The target was a type II toxin-antitoxin system RelE/ParE family toxin from Gordonibacter urolithinfaciens.

Target sequence: MPKVIISEEFVEATAEVYSERVFNDLYRLVEMLEALPELGSTELPYAIKKRFGKDCRKIVIAPFDILYRYDKVEDTVYVAALIHQRRVH

Starting binder: MMTVDEAVEEFRERAREILENSGGKSAEEVTEELYDLFFRYVGSLGELPADDQRRVRRRAKDIAMRMVDEVRRAA

Folding the sequences together gives this model.
């Protein structure tokens, strides 16, 4: 199973999630990435790829986007950010 | 049944163990372990009431980030 590394930005954001259901979905998603690290979409805006890398992937758990990267060589998932969808507009 | 204070103290104790066992590890490695512990621990709080889970999550985040700051300063 891949190693999972959780960014400081993600830690800060998850503490501010108000809904217990949303947080539990985020928790389960990270566990799912240990089994299926390539699950997320790679179709991302250029601005996101510039900030987080061209290999960045997205999964949606409304109202949030979860941004992560999977390094196949090191078999490592980097959980990079949790972004509120309204704040991206 | 665990209270908010007891849950926060349990997290603090586990985080302290990471620091105590950090000999030979880089600051980055210790940081990764502390943030992994944070996320795994707060994800395990599903038996607490929602408000209590949020309170533990906020307090645990503050503890973890303060310890990370200390680790980075010592590096």
């Amino acid at each position: 199973m891949p190693k999972v590394i959780i960014s400081e930005e993600f830690v800060e954001a998850t503490a501010e999630v108000y809904s217990e259901r949303v947080f539990n979905d985020l928790y389960r998603l990270v566990e799912m990435l240990e089994a299926l690290p390539e699950l997320g979409s790679t179709e991302l805006p250029y601005a996101i790829k510039k900030r987080f890398g061209k290999d960045c992937r997205k999964i949606v758990i409304a109202p949030f986007d979860i941004l992560y990267r999977y390094d196949k060589v090191e078999d490592t998932v980097y959980v990079a950010a949790l972004i509120h969808q309204r704040r991206v507009h | 049944m665990m209270t908010v204070d007891e849950a926060v103290e349990e997290f603090r104790e586990r985080a302290r163990e990471i620091l105590e066992n950090s000999g030979g590890k880089s600051a980055e490695e210790v940081t990764e372990e502390l943030y992994d512990l944070f996320f795994r621990y707060v994800g395990s709080l599903g038996e607490l009431p929602a408000d209590d889970q949020r309170r533990v999550r906020r307090r645990a985040k503050d503890i973890a980030m303060r310890m990370v700051d200390e680790v980075r300063r010592a590096a």

All structures and binding outcomes here were predicted from models of the complex, not measured.

The first mutant changed the binder's threonine 31 to valine and phenylalanine 38 to tryptophan, both in helix 2. Thr31 had no steady partner, and Phe38 lay against target Val11. The mutant ranked better and became the incumbent. Val31 made no steady contact either, but Trp38 spanned target Val11, Thr14 and Ala15. The larger ring probably covered more of this helix face, though the edits were not tested apart.

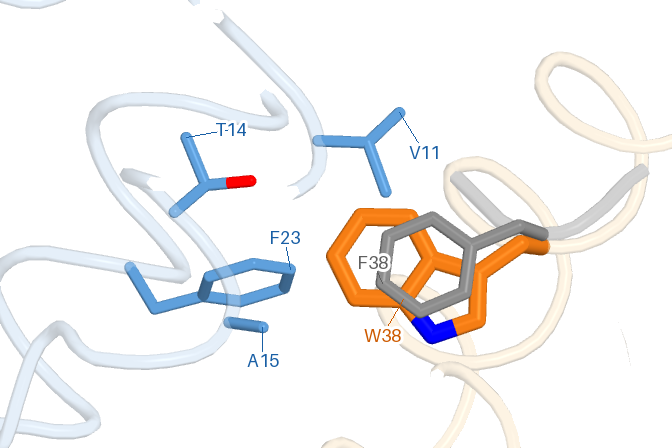
Phenylalanine 38 to tryptophan beside target Val11, Thr14, Ala15 and Phe23, with the old side chain gray, the new one orange and the target blue. Here and below, any dashes link polar atoms that lie close in one sampled model; the text follows the consensus of the predictions, so the two can differ.

Next came phenylalanine 39 to tyrosine and, in helix 3, arginine 57 to histidine. Phe39 nestled among target Ile6, Phe10, Phe23, Tyr27 and Val30. Arg57 hydrogen-bonded to the target backbone at Thr14, Ala15 and Val17, touched Ala15 and Phe23, and paired with Glu20. This mutant scored far below the incumbent and could not be placed reliably. A hydroxyl may have suited the greasy pocket poorly, and histidine lacks arginine's reach.

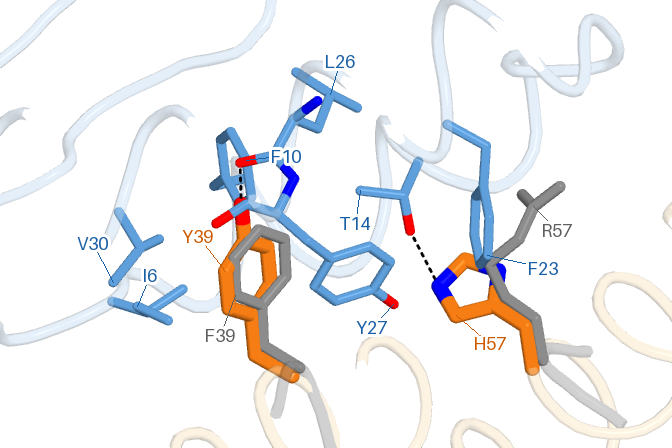
Phenylalanine 39 to tyrosine and arginine 57 to histidine, near target Phe10, Thr14 and Phe23.

Arginine 57 to histidine was then paired with arginine 54 to isoleucine. Arg54, also in helix 3, lay against target Tyr18 and bonded to its backbone. The pair ranked far worse. Ile54 touched target Ser19, Glu20 and Phe23, while His57 kept only Phe23. Losing the arginines' bonds to the target backbone was the likely cost.

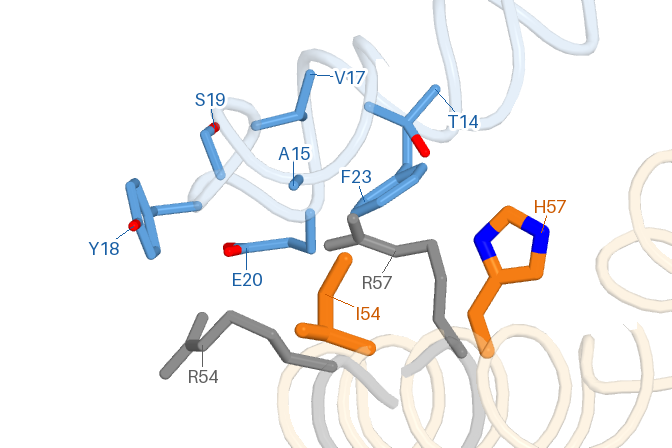
Arginine 54 to isoleucine and arginine 57 to histidine, near target Tyr18, Glu20 and Phe23.

Another mutant combined phenylalanine 39 to glutamine with arginine 40 to tyrosine. Phe39 filled the target's hydrophobic pocket, whereas Arg40 only grazed target Tyr27. Predicted binding was far worse, and the pose was uncertain. A polar amide among nonpolar side chains seemed the likelier problem.

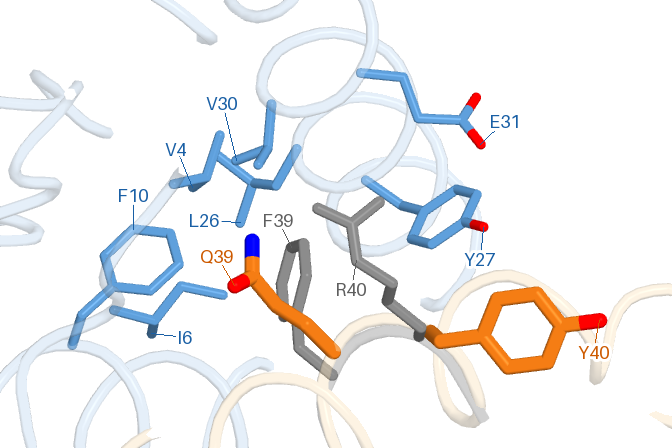
Phenylalanine 39 to glutamine and arginine 40 to tyrosine, overlaid on the incumbent's pose near target Ile6, Phe10 and Tyr27.

Arginine 54 to lysine and arginine 57 to glutamate altered the residues that held the target backbone from Thr14 to Tyr18. The result scored far below the incumbent, with no dependable binding mode. Glutamate cannot donate hydrogen bonds to backbone carbonyls and may have repelled target Glu20. Lysine kept the charge at 54 but offered fewer donors.

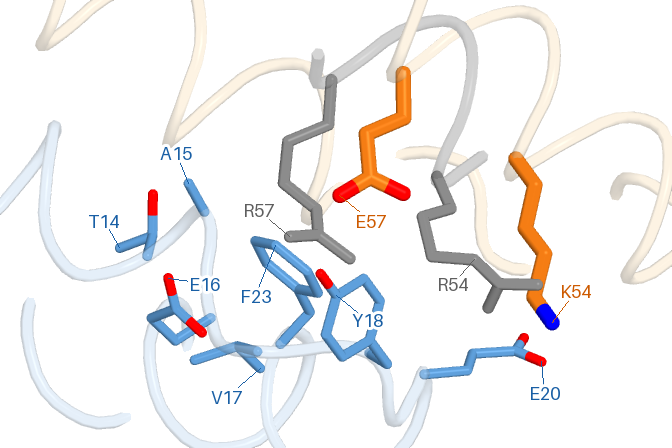
Arginine 54 to lysine and arginine 57 to glutamate, near target Val17, Tyr18 and Glu20.

In helix 2, tyrosine 35 to leucine was tried with glycine 43 to tyrosine. Tyr35 touched target Val11 and hydrogen-bonded to Glu8, while Gly43 just brushed target Phe23, Asn24 and Tyr27. The mutant was predicted to bind better and took over as the incumbent. Leu35 fitted against target Ile6, Ser7, Glu8 and Val11, and Tyr43 rested on the residues that glycine had skimmed. Binder Lys61 also gained a salt bridge to target Glu12. Broader packing apparently outweighed the lost hydrogen bond.

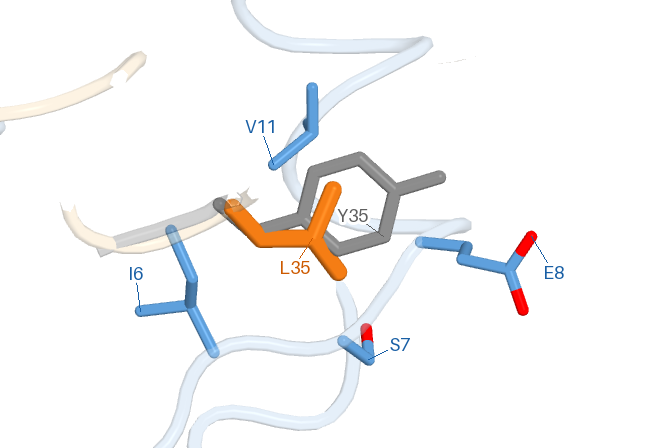
Tyrosine 35 to leucine, beside target Ile6, Ser7, Glu8 and Val11.

The following mutant carried aspartate 36 to valine and tyrosine 43 to glycine. Asp36 hardly reached target Ile6, and Tyr43 covered target Phe23, Asn24 and Tyr27. It ranked about level with the incumbent, which stayed. Val36 settled against Ile6, while Gly43 gave up most of the ring's contact. Either valine offset that loss or Tyr43 had contributed little.

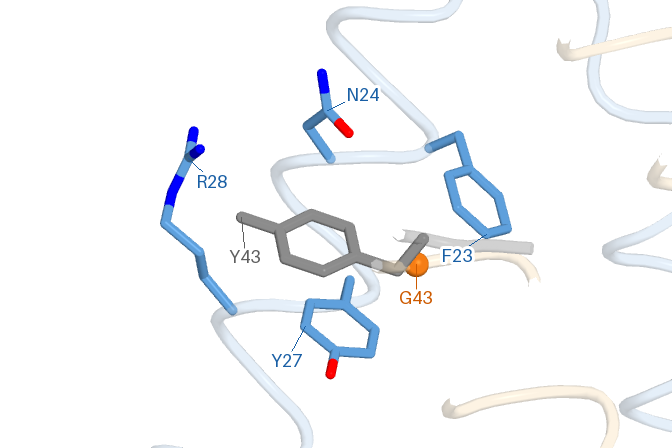
Tyrosine 43 to glycine, beside target Phe23, Asn24, Tyr27 and Arg28.

Tyrosine 43 to histidine came with lysine 61 to methionine. Tyr43 lay on the target helix bearing Tyr27, and Lys61, in helix 3, touched target Ala15 and paired with Glu12. This combination ranked far worse and gave no trustworthy pose. Since glycine had been tolerated at 43, losing the tyrosine alone seemed an insufficient explanation. Methionine's lack of charge or a poor fit of histidine could have been responsible.

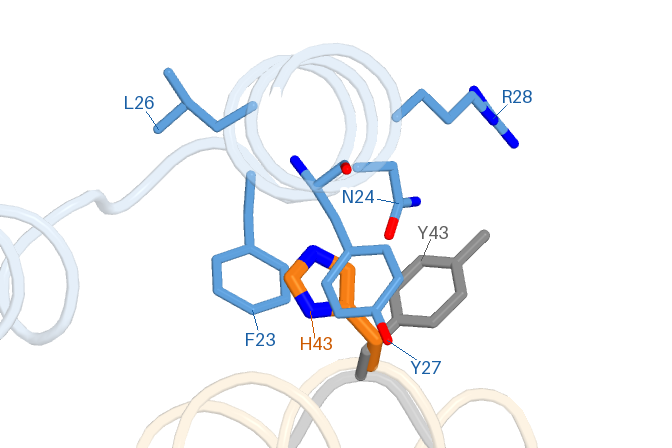
Tyrosine 43 to histidine, overlaid on the incumbent's pose near target Phe23, Asn24 and Tyr27.

Glutamate 17 to arginine, in helix 1, was joined by glutamate 32 to asparagine, in helix 2. Glu17 had no lasting target contact, and Glu32 leaned on target Ile5. Predicted binding was essentially unchanged, and neither edit was kept. Arg17 found no partner and Asn32 only skimmed Ile5, suggesting that this strand contact mattered little.

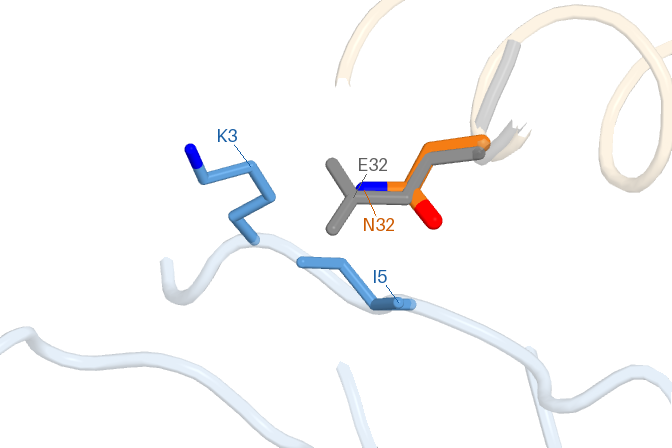
Glutamate 32 to asparagine, beside target Lys3 and Ile5.

Phenylalanine 39 to leucine and tyrosine 43 to proline followed. Phe39 then touched target Ile6, Phe10, Tyr27 and Val30, with Tyr43 nearby on target Phe23, Asn24 and Tyr27. The mutant scored far below the incumbent, and its placement was unresolved. Leucine may have underfilled the pocket, and proline may have distorted helix 2.

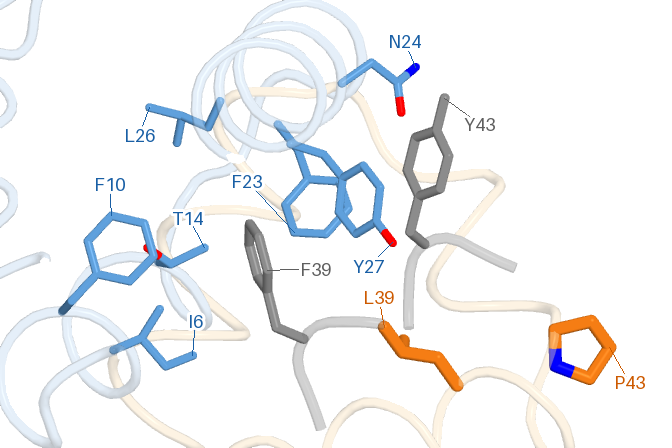
Phenylalanine 39 to leucine and tyrosine 43 to proline, overlaid on the incumbent's pose near target Phe10, Phe23 and Tyr27.

The next edits were tryptophan 38 to leucine and arginine 58 to isoleucine. Trp38 spanned target Val11, Thr14 and Ala15, and Arg58 lay against target Glu16. Together they were predicted to bind far worse. Leu38 reached only Val11, Ile58 had no steady contact, and binder Arg54 lost its bond to target Tyr18. Both shorter side chains probably left target surface uncovered.

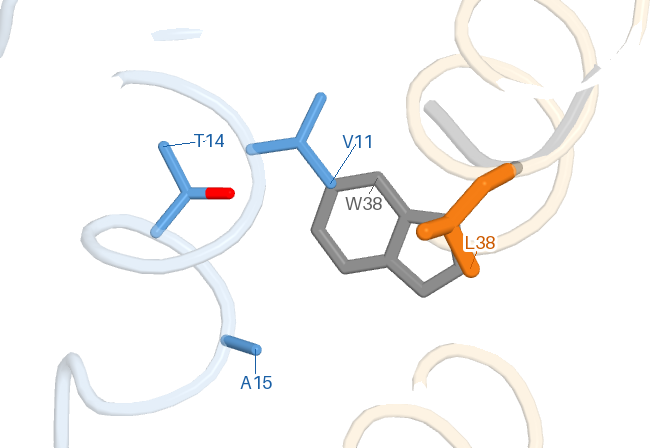
Tryptophan 38 to leucine, beside target Val11, Thr14 and Ala15.

Leucine 35 to tyrosine and tryptophan 38 to arginine changed the residues flanking target Val11, with Leu35 extending toward Ile6 and Trp38 toward Ala15. The mutant ranked far worse, without a reliable pose. Tyr35 had sat alongside Trp38 in an earlier incumbent, so suspicion fell on arginine, a charge placed on a largely nonpolar patch.

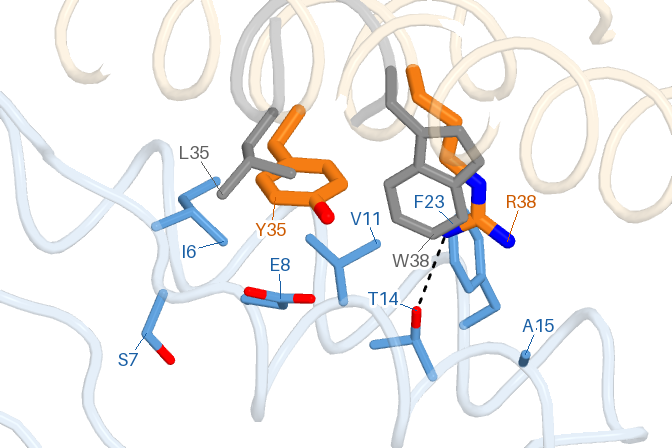
Leucine 35 to tyrosine and tryptophan 38 to arginine, near target Glu8, Val11 and Ala15.

Leucine 35 to tyrosine was also tested with tyrosine 43 to isoleucine. Leu35 touched the target from Ile6 to Val11, and Tyr43 touched target Phe23, Asn24 and Tyr27. This scored far below the incumbent, and the complex was poorly defined. Tyr35 had been tolerated with Gly43, so branched isoleucine may have fitted badly, though no contacts were available to confirm it.

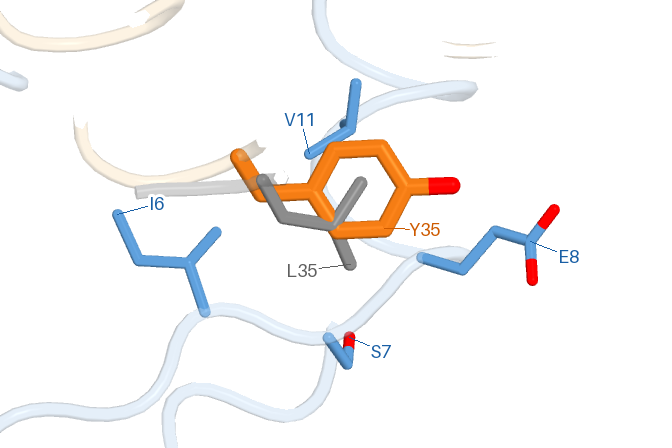
Leucine 35 to tyrosine, beside target Ile6, Ser7, Glu8 and Val11.

Aspartate 36 to methionine was combined with arginine 54 to tyrosine. Asp36 grazed target Ile6, while Arg54 bonded to the backbone of target Tyr18 and paired with Glu20. The mutant ranked better and became the incumbent. Met36 reached target Val4 and Ile6, and Tyr54 lay along target Glu16, Val17 and Tyr18. Binder Tyr43 gained a hydrogen bond to target Arg28. Although both edited side chains and binder Arg57 now lacked a salt bridge to target Glu20, added packing on the strand and loop plausibly more than compensated.

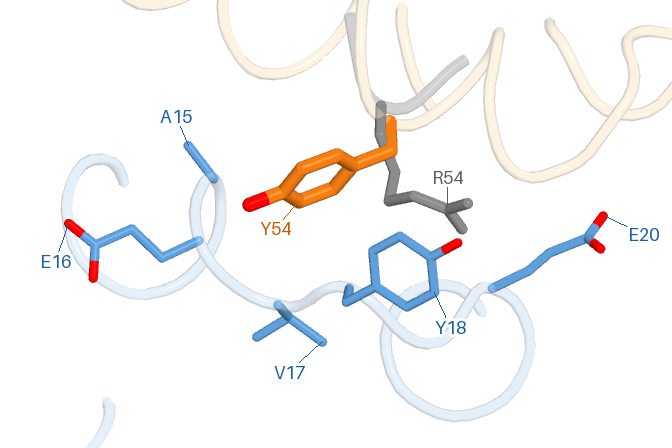
Arginine 54 to tyrosine, beside target Glu16, Val17, Tyr18 and Glu20.

Glutamate 32 to isoleucine accompanied tryptophan 38 to arginine. Glu32 now paired with target Lys3 as well as touching Ile5, and Trp38 still covered target Val11, Thr14 and Ala15. Binding was predicted to be far worse, with no settled pose. Position 32 had accepted asparagine earlier, which again pointed toward Arg38.

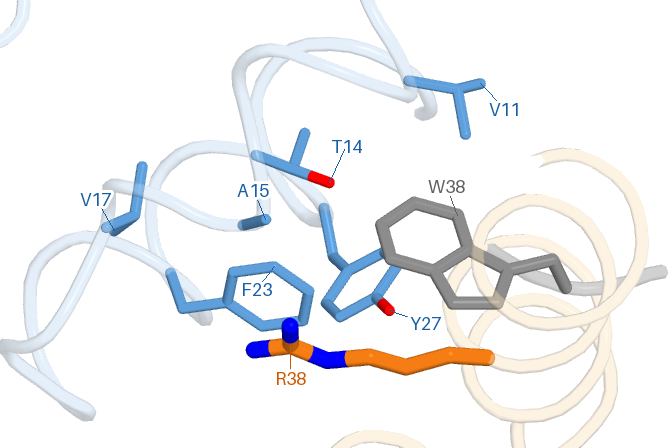
Tryptophan 38 to arginine, near target Val11, Thr14 and Ala15.

In helix 3, aspartate 51 to phenylalanine was paired with arginine 57 to isoleucine. Asp51 hydrogen-bonded to target Tyr18, and Arg57 bonded to the backbone of target Val17 and Tyr18 while touching Phe23. The pair scored far below the incumbent. Phe51 found no steady partner, and Ile57 merely touched target Ala15 and Phe23. Nonpolar contact apparently could not replace the hydrogen bonds to the loop.

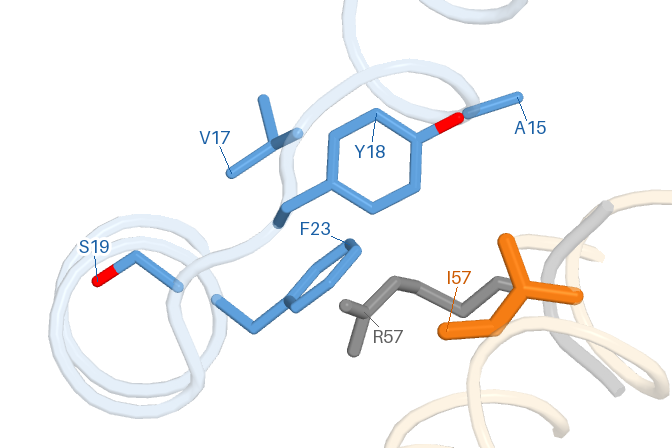
Arginine 57 to isoleucine, near target Ala15, Val17, Tyr18 and Phe23.

Phenylalanine 39 to valine and arginine 40 to threonine replaced the ring in the target's hydrophobic pocket and a neighbor resting on target Tyr27. The mutant ranked far worse. Val39 retained only target Ile6, and Thr40 made no steady contact. Valine was probably too small to reach the pocket's aromatic walls.

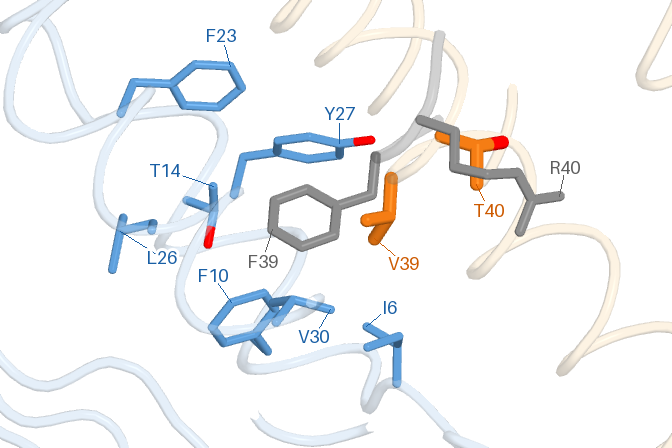
Phenylalanine 39 to valine and arginine 40 to threonine, near target Ile6, Phe10, Phe23 and Tyr27.

Aspartate 51 to leucine and arginine 57 to tyrosine altered the residues hydrogen-bonded to the target's Val17–Tyr18 loop. This mutant was predicted to bind far worse and could not be positioned with confidence. Leucine's side chain forms no hydrogen bonds, and a rigid tyrosine probably could not mimic arginine's hold on the backbone.

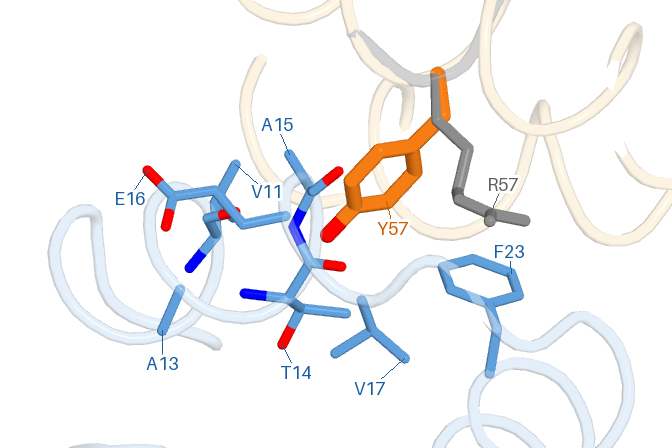
Arginine 57 to tyrosine, overlaid on the incumbent's pose near target Thr14, Ala15, Val17 and Phe23.

The best design carried Val31, Leu35, Met36, Trp38, Tyr43 and Tyr54. It ranked far better than the starting binder, and its predicted interface was confident.

Final binder: MMTVDEAVEEFRERAREILENSGGKSAEEVVEELLMLWFRYVYSLGELPADDQYRVRRRAKDIAMRMVDEVRRAA

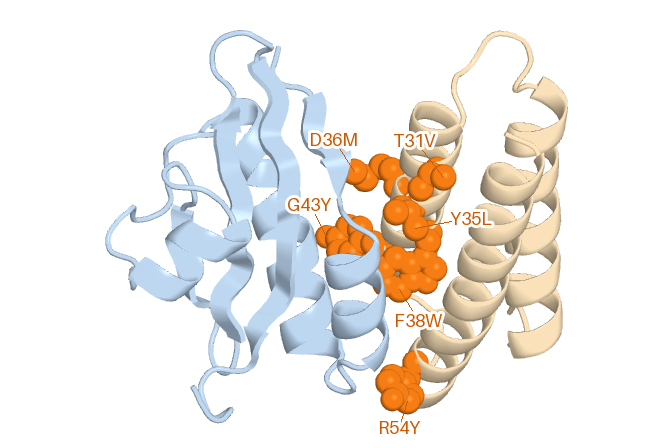
The final complex, with the target pale blue, the binder pale orange and the side chains that differ from the start as orange spheres.

Because edits came in pairs, each position's role remained an inference. The predictions favored a hydrophobic face on binder helix 2, with phenylalanine at 39 in the pocket of target Ile6, Phe10, Phe23, Tyr27 and Val30, and a large aromatic at 38 over target Val11, Thr14 and Ala15. Leucine at 35 and methionine at 36 extended that face toward target Val4 and Ile6, and tyrosine at 43 suited target Tyr27, though glycine was tolerated.

On helix 3, the predictions favored arginine at 57 to bond with the target's loop backbone, supported by Asp51 and Tyr54 at target Tyr18. Binder Arg58 and Lys61 were best left facing target Glu16 and Glu12. Changes to avoid were smaller or more polar residues at 39, leucine or arginine at 38, histidine, proline or isoleucine at 43, and every replacement tried for Arg57.